A phenylalanine heads a loop running on to consecutive histidines in the target, a DUF4431 domain-containing protein from Betaproteobacteria. The site also includes a nearby proline-bearing loop, and the binder is a nanobody (VHH). Every structure and effect on binding here is a computed estimate, and none has been measured.

Target sequence: MGIRIRVLSMSLASLFYLSANATNCLKYEPDVVALTGLLHRATFPGKPNFESVASGDEPETGFYLTLKQRICTQQDSGPDRQGHDSVNEVQLVLTPDQYDSLRPQIGKQVALRGQLFSSFTGHHHTDVLLRVTQ

Starting nanobody: QVQLQESGGGLVQAGGSLRLSCAASGYTSSIYLTGWYRQAPGKEREFVAAINIDGRTWYADSVKGRFTISRDNAKNTVYLQMNSLKPEDTAVYYCAAVTRSGYRFEYWGQGTQVTVSS

Here is the predicted structure of the unmutated complex.
Amino acid sequence: MGIRIRVLSMSLASLFYLSANATNCLKYEPDVVALTGLLHRATFPGKPNFESVASGDEPETGFYLTLKQRICTQQDSGPDRQGHDSVNEVQLVLTPDQYDSLRPQIGKQVALRGQLFSSFTGHHHTDVLLRVTQ
Amino acid sequence: QVQLQESGGGLVQAGGSLRLSCAASGYTSSIYLTGWYRQAPGKEREFVAAINIDGRTWYADSVKGRFTISRDNAKNTVYLQMNSLKPEDTAVYYCAAVTRSGYRFEYWGQGTQVTVSS
């Protein structure tokens, strides 16, 4: 009786369900999120101008996560809470102990938990950053 | 290091205006972003407005169109012009700054009281 409708409805519901979930973007701190992706190093221009290492700015090397699945973030008030529709990479904010623990994992897929904030200074080299808690 | 001092708070009737000042001293060339936060009794501190060294501004939705943030680089001072004040704007207003090396606001003033009477 409803078998023919079930198959078609399941396909449409799956697509609709995915679209509905895409509109529920991740919240910024204090919410804790889990992100999965490729852990790698990257270097960007640092102080004093955050423009060019070749022109004399200090290089800033840190750890970054290239996300397995793109995320979006909810707009909130403040320079560190600006919404972003499609994020594929996050700069990691780490303690020295966290750097040591993660260094052997460079080049591997990892799952990290932490709190999000959006870029608002020259030190922030991705639109969204993850302050790692574990 | 950087020190911040707020001034310009006071008592005003609803619909009135005030201008807050945040004077910075010390190593002020390191400041990248200056902002205003406020805290009403029994509430958490909330973002109001911010301005960076490039002149880009941010405002909380509750103050857009009523409040204007500006900077006078010669005086190392950031201003918050507050117009069309409402009783819900009553709070202690804090100036805060982040340096070029900072990841969060790390310097805070002592606060100035703004009271809006109906």

Numbering runs sequentially along each chain, without an antibody scheme. Initially, the nanobody's Phe47 (framework), Trp58 (CDR2) and Leu33 (CDR1) gather around the target's Pro79, while CDR3 follows the target's Phe120 to His124 loop and reaches Glu29 and Arg131. Each design adds nanobody substitutions to the parent sequence, the best so far, and is compared with it.

The first design, V98I with F105I in CDR3, is predicted to bind worse. Val98 rests against the target's Phe120, while Phe105 has no steady partner. The variant has no reliable placement on the target, so crowding by the longer isoleucine at 98 is only a possibility.

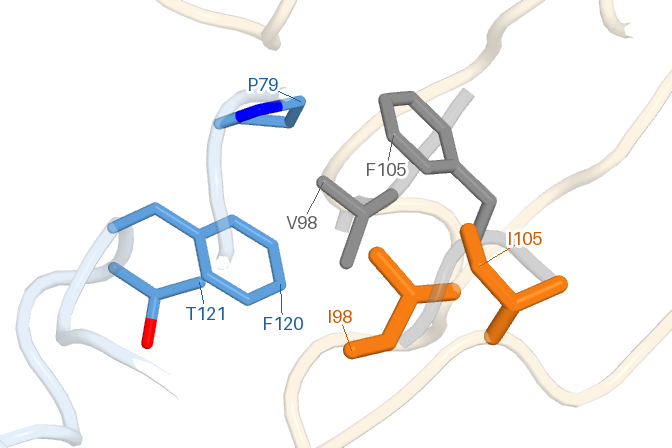
V98I and F105I near target Pro79, Phe120 and Thr121, with old side chains gray, new ones orange and target residues blue. In every panel, a dashed line is a polar contact in that particular model; the text follows the consensus of the predictions, so the two can differ.

With V98A and Y103L, predicted binding is weaker. Both shrink CDR3 side chains that lay against the target, Val98 on Phe120 and Tyr103 on His123 and His124. Lost packing could explain it, but the modelled complex is too uncertain to say.

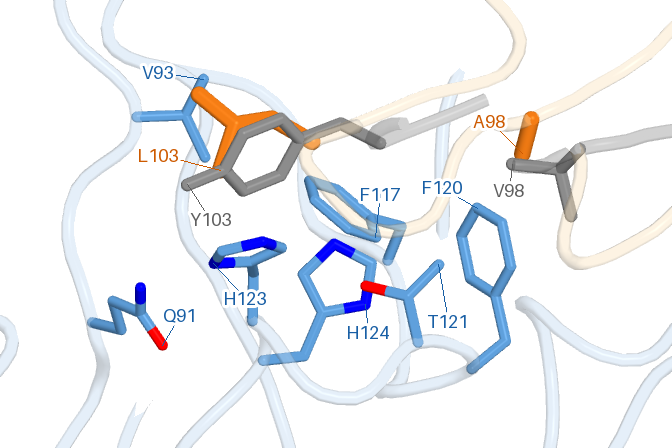
Y103L and V98A beside target Phe120, His123 and His124.

L33R with Y103R comes out far behind in the prediction, and no convincing complex emerges. Arginine replaces a leucine touching the target's Pro79 and Phe120, and the tyrosine near its Arg131. Either surrounding may be inhospitable to positive charge.

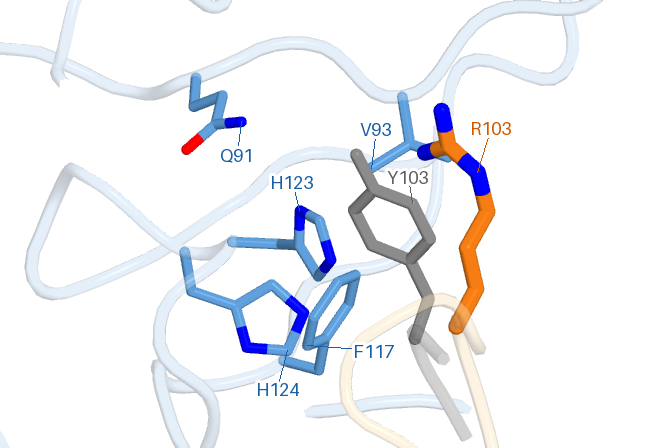
Y103R overlaid on the parent's pose, near target Val93, His123 and His124.

The pair Y32R and W58K is predicted to be very harmful. Tyr32 in CDR1 leans on the target's Thr121, and Trp58 covers its Gly78 and Pro79. Flexible, charged chains probably replace these broad rings poorly, and the variant's position is unresolved.

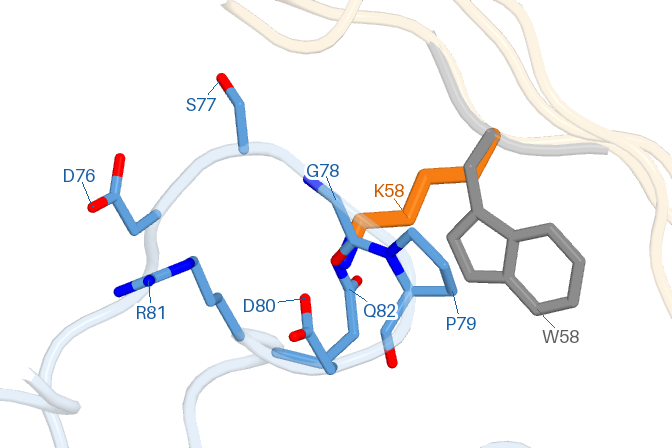
W58K overlaid on the parent's pose, near target Gly78 and Pro79.

Predicted affinity is much lower for L33G with R104I. Glycine removes the side chain that meets the target's Pro79 and Phe120, and isoleucine cannot reproduce Arg104's salt bridge to target Glu29. Without a trustworthy pose, the relative costs are unknown.

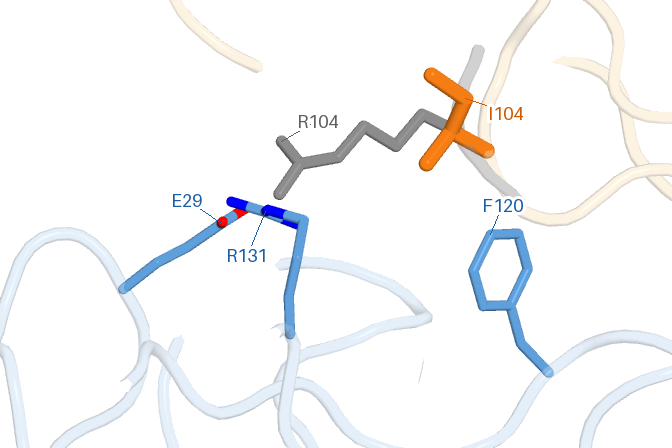
R104I among target Glu29, Phe120 and Arg131.

G102V with Y103V is predicted to bind worse, with no settled arrangement. Gly102 only grazes the target's histidine loop, where Tyr103 packs. Adjacent branched residues may restrict the CDR3 backbone while giving up the ring's contact.

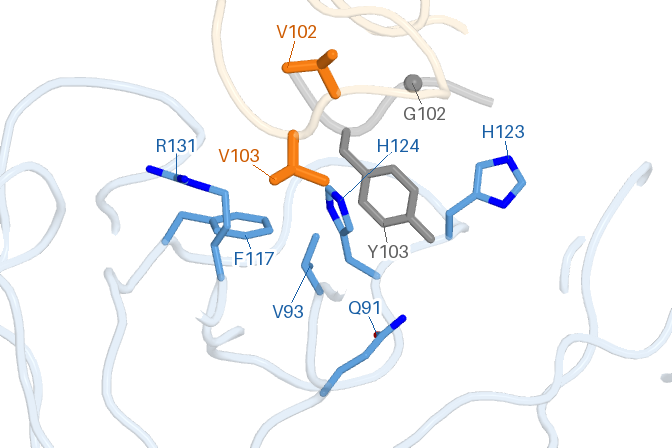
Y103V and G102V near target His123, His124 and Arg131.

For S101D with Y103D, predicted binding is much stronger. Ser101 had a backbone hydrogen bond to the target's His123, whereas Asp101 forms a salt bridge with target Lys47. Asp103 trades the tyrosine's histidine packing for contact with target Val93, a hydrogen bond to His124 and a backbone hydrogen bond with Arg131. The nanobody's Arg100 also gains backbone hydrogen bonds to target Thr121, Gly122 and His123.

Short acidic side chains plausibly suit a patch bordered by lysine and arginine and let CDR3 lie closer, though neither substitution is tested alone. The gain comes despite losing Leu33's contact with target Phe120 and Arg104's bridge to target Glu29. This design becomes the parent sequence.

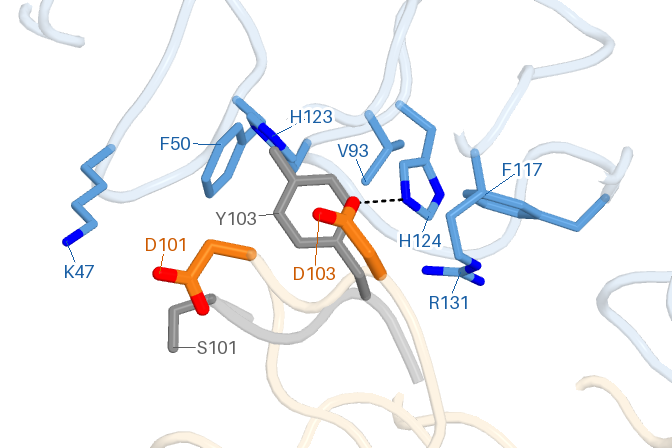
Y103D and S101D with target Lys47, Val93, His124 and Arg131.

Combining L33A with the reversion D101S is predicted to be harmful. Alanine no longer reaches the target's Pro79, serine gives up the bridge to its Lys47, and Asp103 loses its bond with target Arg131. Both the nonpolar contact and the charge may matter.

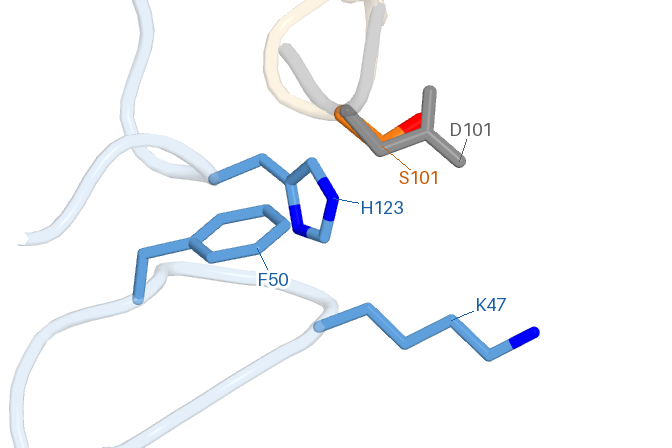
D101S beside target Lys47, Phe50 and His123.

L33F with G102M is predicted to bind far worse. Phe33 keeps the target's Pro79 and adds Phe120, although the nanobody's Phe105 loses the contact it now has with Pro79. Gly102 had backbone hydrogen bonds to target Thr121 and His124, while methionine merely brushes Thr121. This turn may have little room for a side chain.

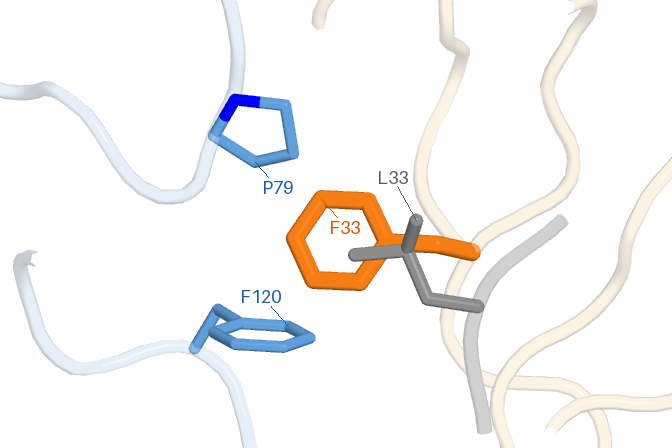
L33F beside target Pro79 and Phe120.

Predicted affinity is far lower with W58I and D103W. Ile58 retains the target's Pro79 but loses Gly78. Trp103 lies on the target histidines, with a backbone hydrogen bond to His124, but abandons Val93 and Arg131. Arg104 gains salt bridges to target Glu29 and Asp80, yet Tyr32 and Arg100 lose contacts with target Thr121, and the nanobody's Ala50 leaves Pro79. The new bridges apparently cannot make up for the disturbed fit.

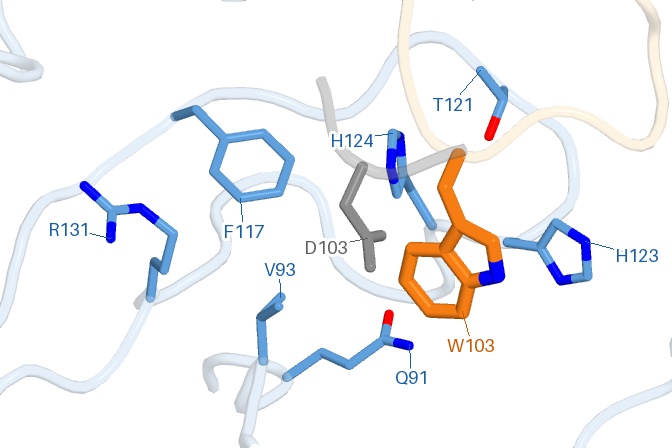
D103W among target Val93, His123, His124 and Arg131.

R100Y with G102A comes out behind in the prediction. Tyrosine preserves Arg100's packing on the target's Phe50 and its bond to Thr121, but not the backbone pairing with Gly122 and His123. Ala102 loses the glycine's hydrogen bonds, as methionine did. Asp103 newly touches target Phe117, but the backbone fit seems to count for more.

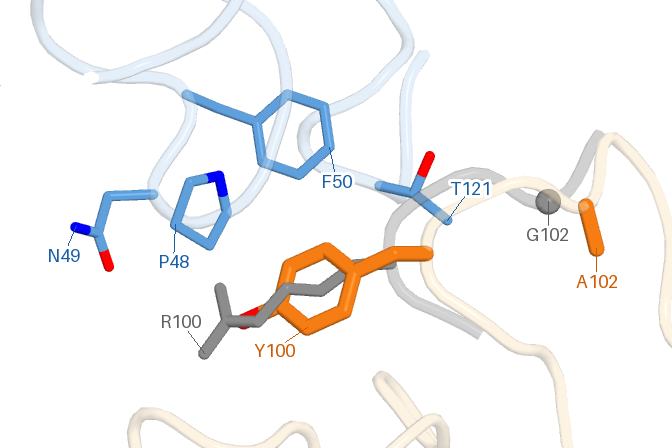
R100Y and G102A near target Asn49, Phe50 and Thr121.

A50W with V98I is predicted to bind much worse, leaving no dependable pose. The nanobody's Ala50 in CDR2 touches the target's Pro79, and Val98 meets its Phe120 and Thr121. Added bulk may overfill these spots.

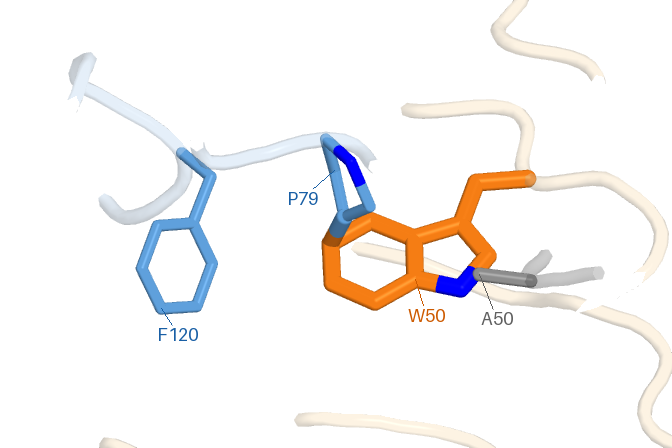
A50W beside target Pro79 and Phe120.

With Y32F and R104V, predicted binding is much weaker. Phe32 still rests on the target's Thr121. Arg104 packed against target Arg131 despite their shared charge, but valine scarcely reaches it, and Asp103's bond there disappears. That points toward position 104, without clearing the loss of Tyr32's hydroxyl.

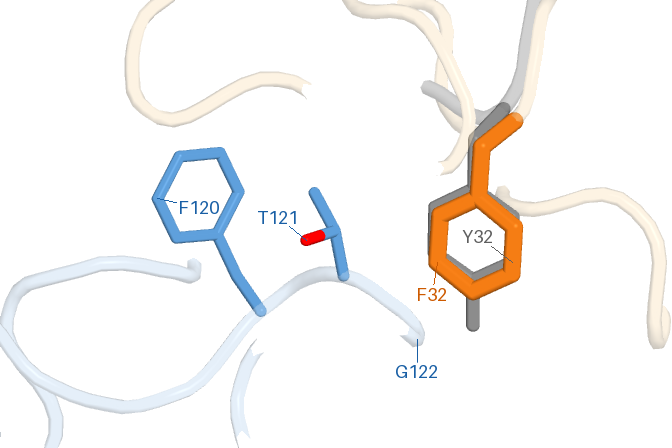
Y32F near target Phe120, Thr121 and Gly122.

A50K with T99R falls far behind in the prediction and cannot be placed with confidence. Long, positive side chains replace an alanine against the target's Pro79 and a CDR3 threonine skimming its Thr121. As with tryptophan, position 50 may lack space.

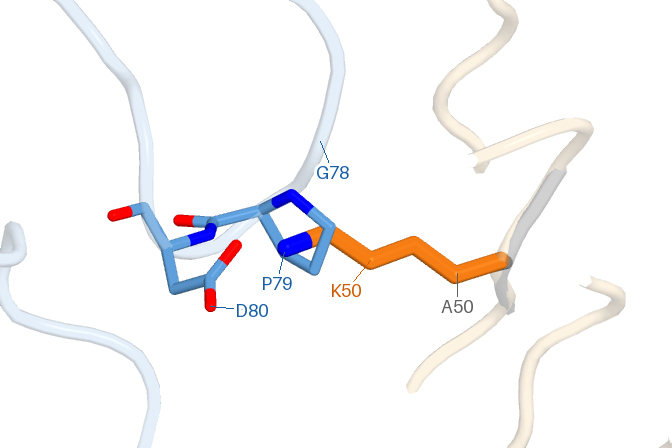
A50K overlaid on the parent's pose, near target Gly78, Pro79 and Asp80.

D103E with F105R is predicted to be strongly harmful, and the geometry is uncertain. Glutamate keeps the charge, but its extra length may misalign the bonds to the target's His124 and Arg131. Arginine meanwhile replaces a ring lying on target Pro79.

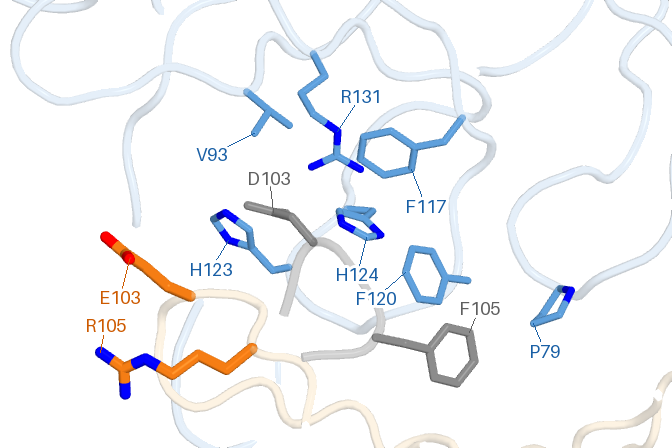
D103E and F105R overlaid on the parent's pose, near target Pro79, His124 and Arg131.

V98M with D103N gives much lower predicted affinity and no credible docking. Methionine lengthens the residue against the target's Phe120 and Thr121, while asparagine keeps aspartate's size but removes its charge near target Arg131. Either could be responsible.

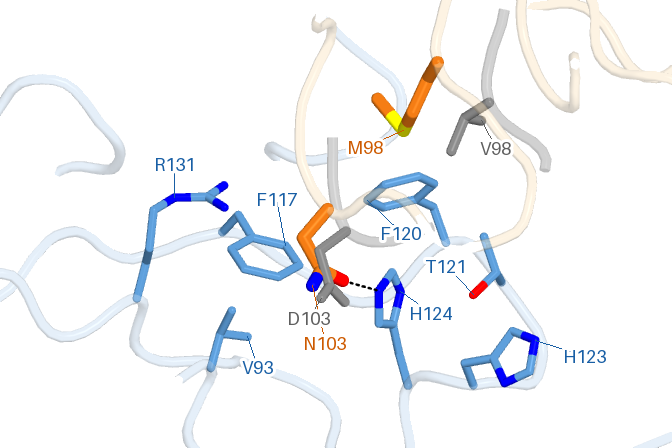
D103N and V98M near target Phe120, His124 and Arg131.

L33M with E106Q is predicted to bind better and is carried forward. Leu33 touched only the target's Pro79, whereas Met33 also reaches Phe120, and Arg100 gains contact with target Asn49. A flexible nonpolar chain may fit well here, though Phe33 reached the same partners in a design that fared poorly. Position 106 in CDR3 has no steady contact before or after, but removing its charge could contribute.

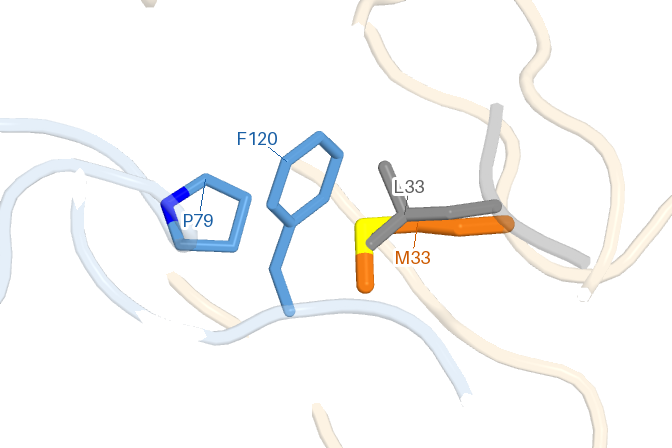
L33M beside target Pro79 and Phe120.

This last design is the best overall. It carries L33M, S101D, Y103D and E106Q, has a confidently modelled interface, and is predicted to bind far better than the start.

Final nanobody: QVQLQESGGGLVQAGGSLRLSCAASGYTSSIYMTGWYRQAPGKEREFVAAINIDGRTWYADSVKGRFTISRDNAKNTVYLQMNSLKPEDTAVYYCAAVTRDGDRFQYWGQGTQVTVSS

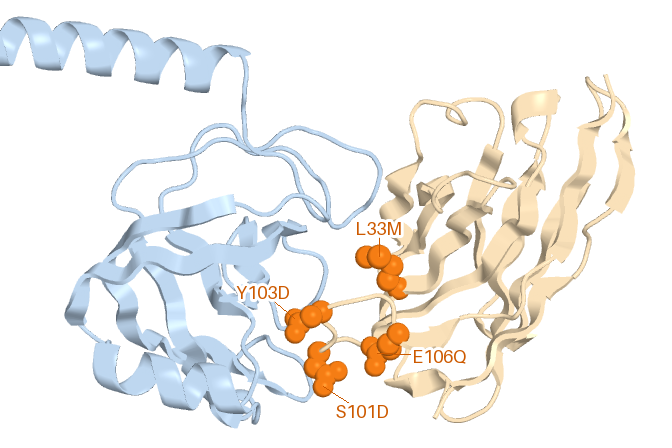
The final complex, with the target pale blue, the nanobody pale orange and side chains differing from the start as orange spheres.

The predictions favor a nonpolar cover for the target's Pro79 and Phe120: methionine at nanobody position 33, aromatic rings at 47, 58 and 105, and compact Ala50 and Val98, with Tyr32 against target Thr121. Along the target's histidine loop, they favor backbone hydrogen bonds from Arg100 and Gly102, followed by a short acidic residue, Asp103, at target His124 and Arg131. Asp101 belongs to the favored combination, although in the final model it lies against target Phe50 and no longer bridges to Lys47. Arg104 supplies reach to target Arg131 and, in that model, a restored salt bridge to Glu29.

The predictions argue against positive charges around the target's Pro79, bulk at nanobody positions 50 and 98, any side chain at 102, shortening Arg104, and even close relatives of Asp103. Because every substitution was tried in a pair, each single-position preference remains an inference.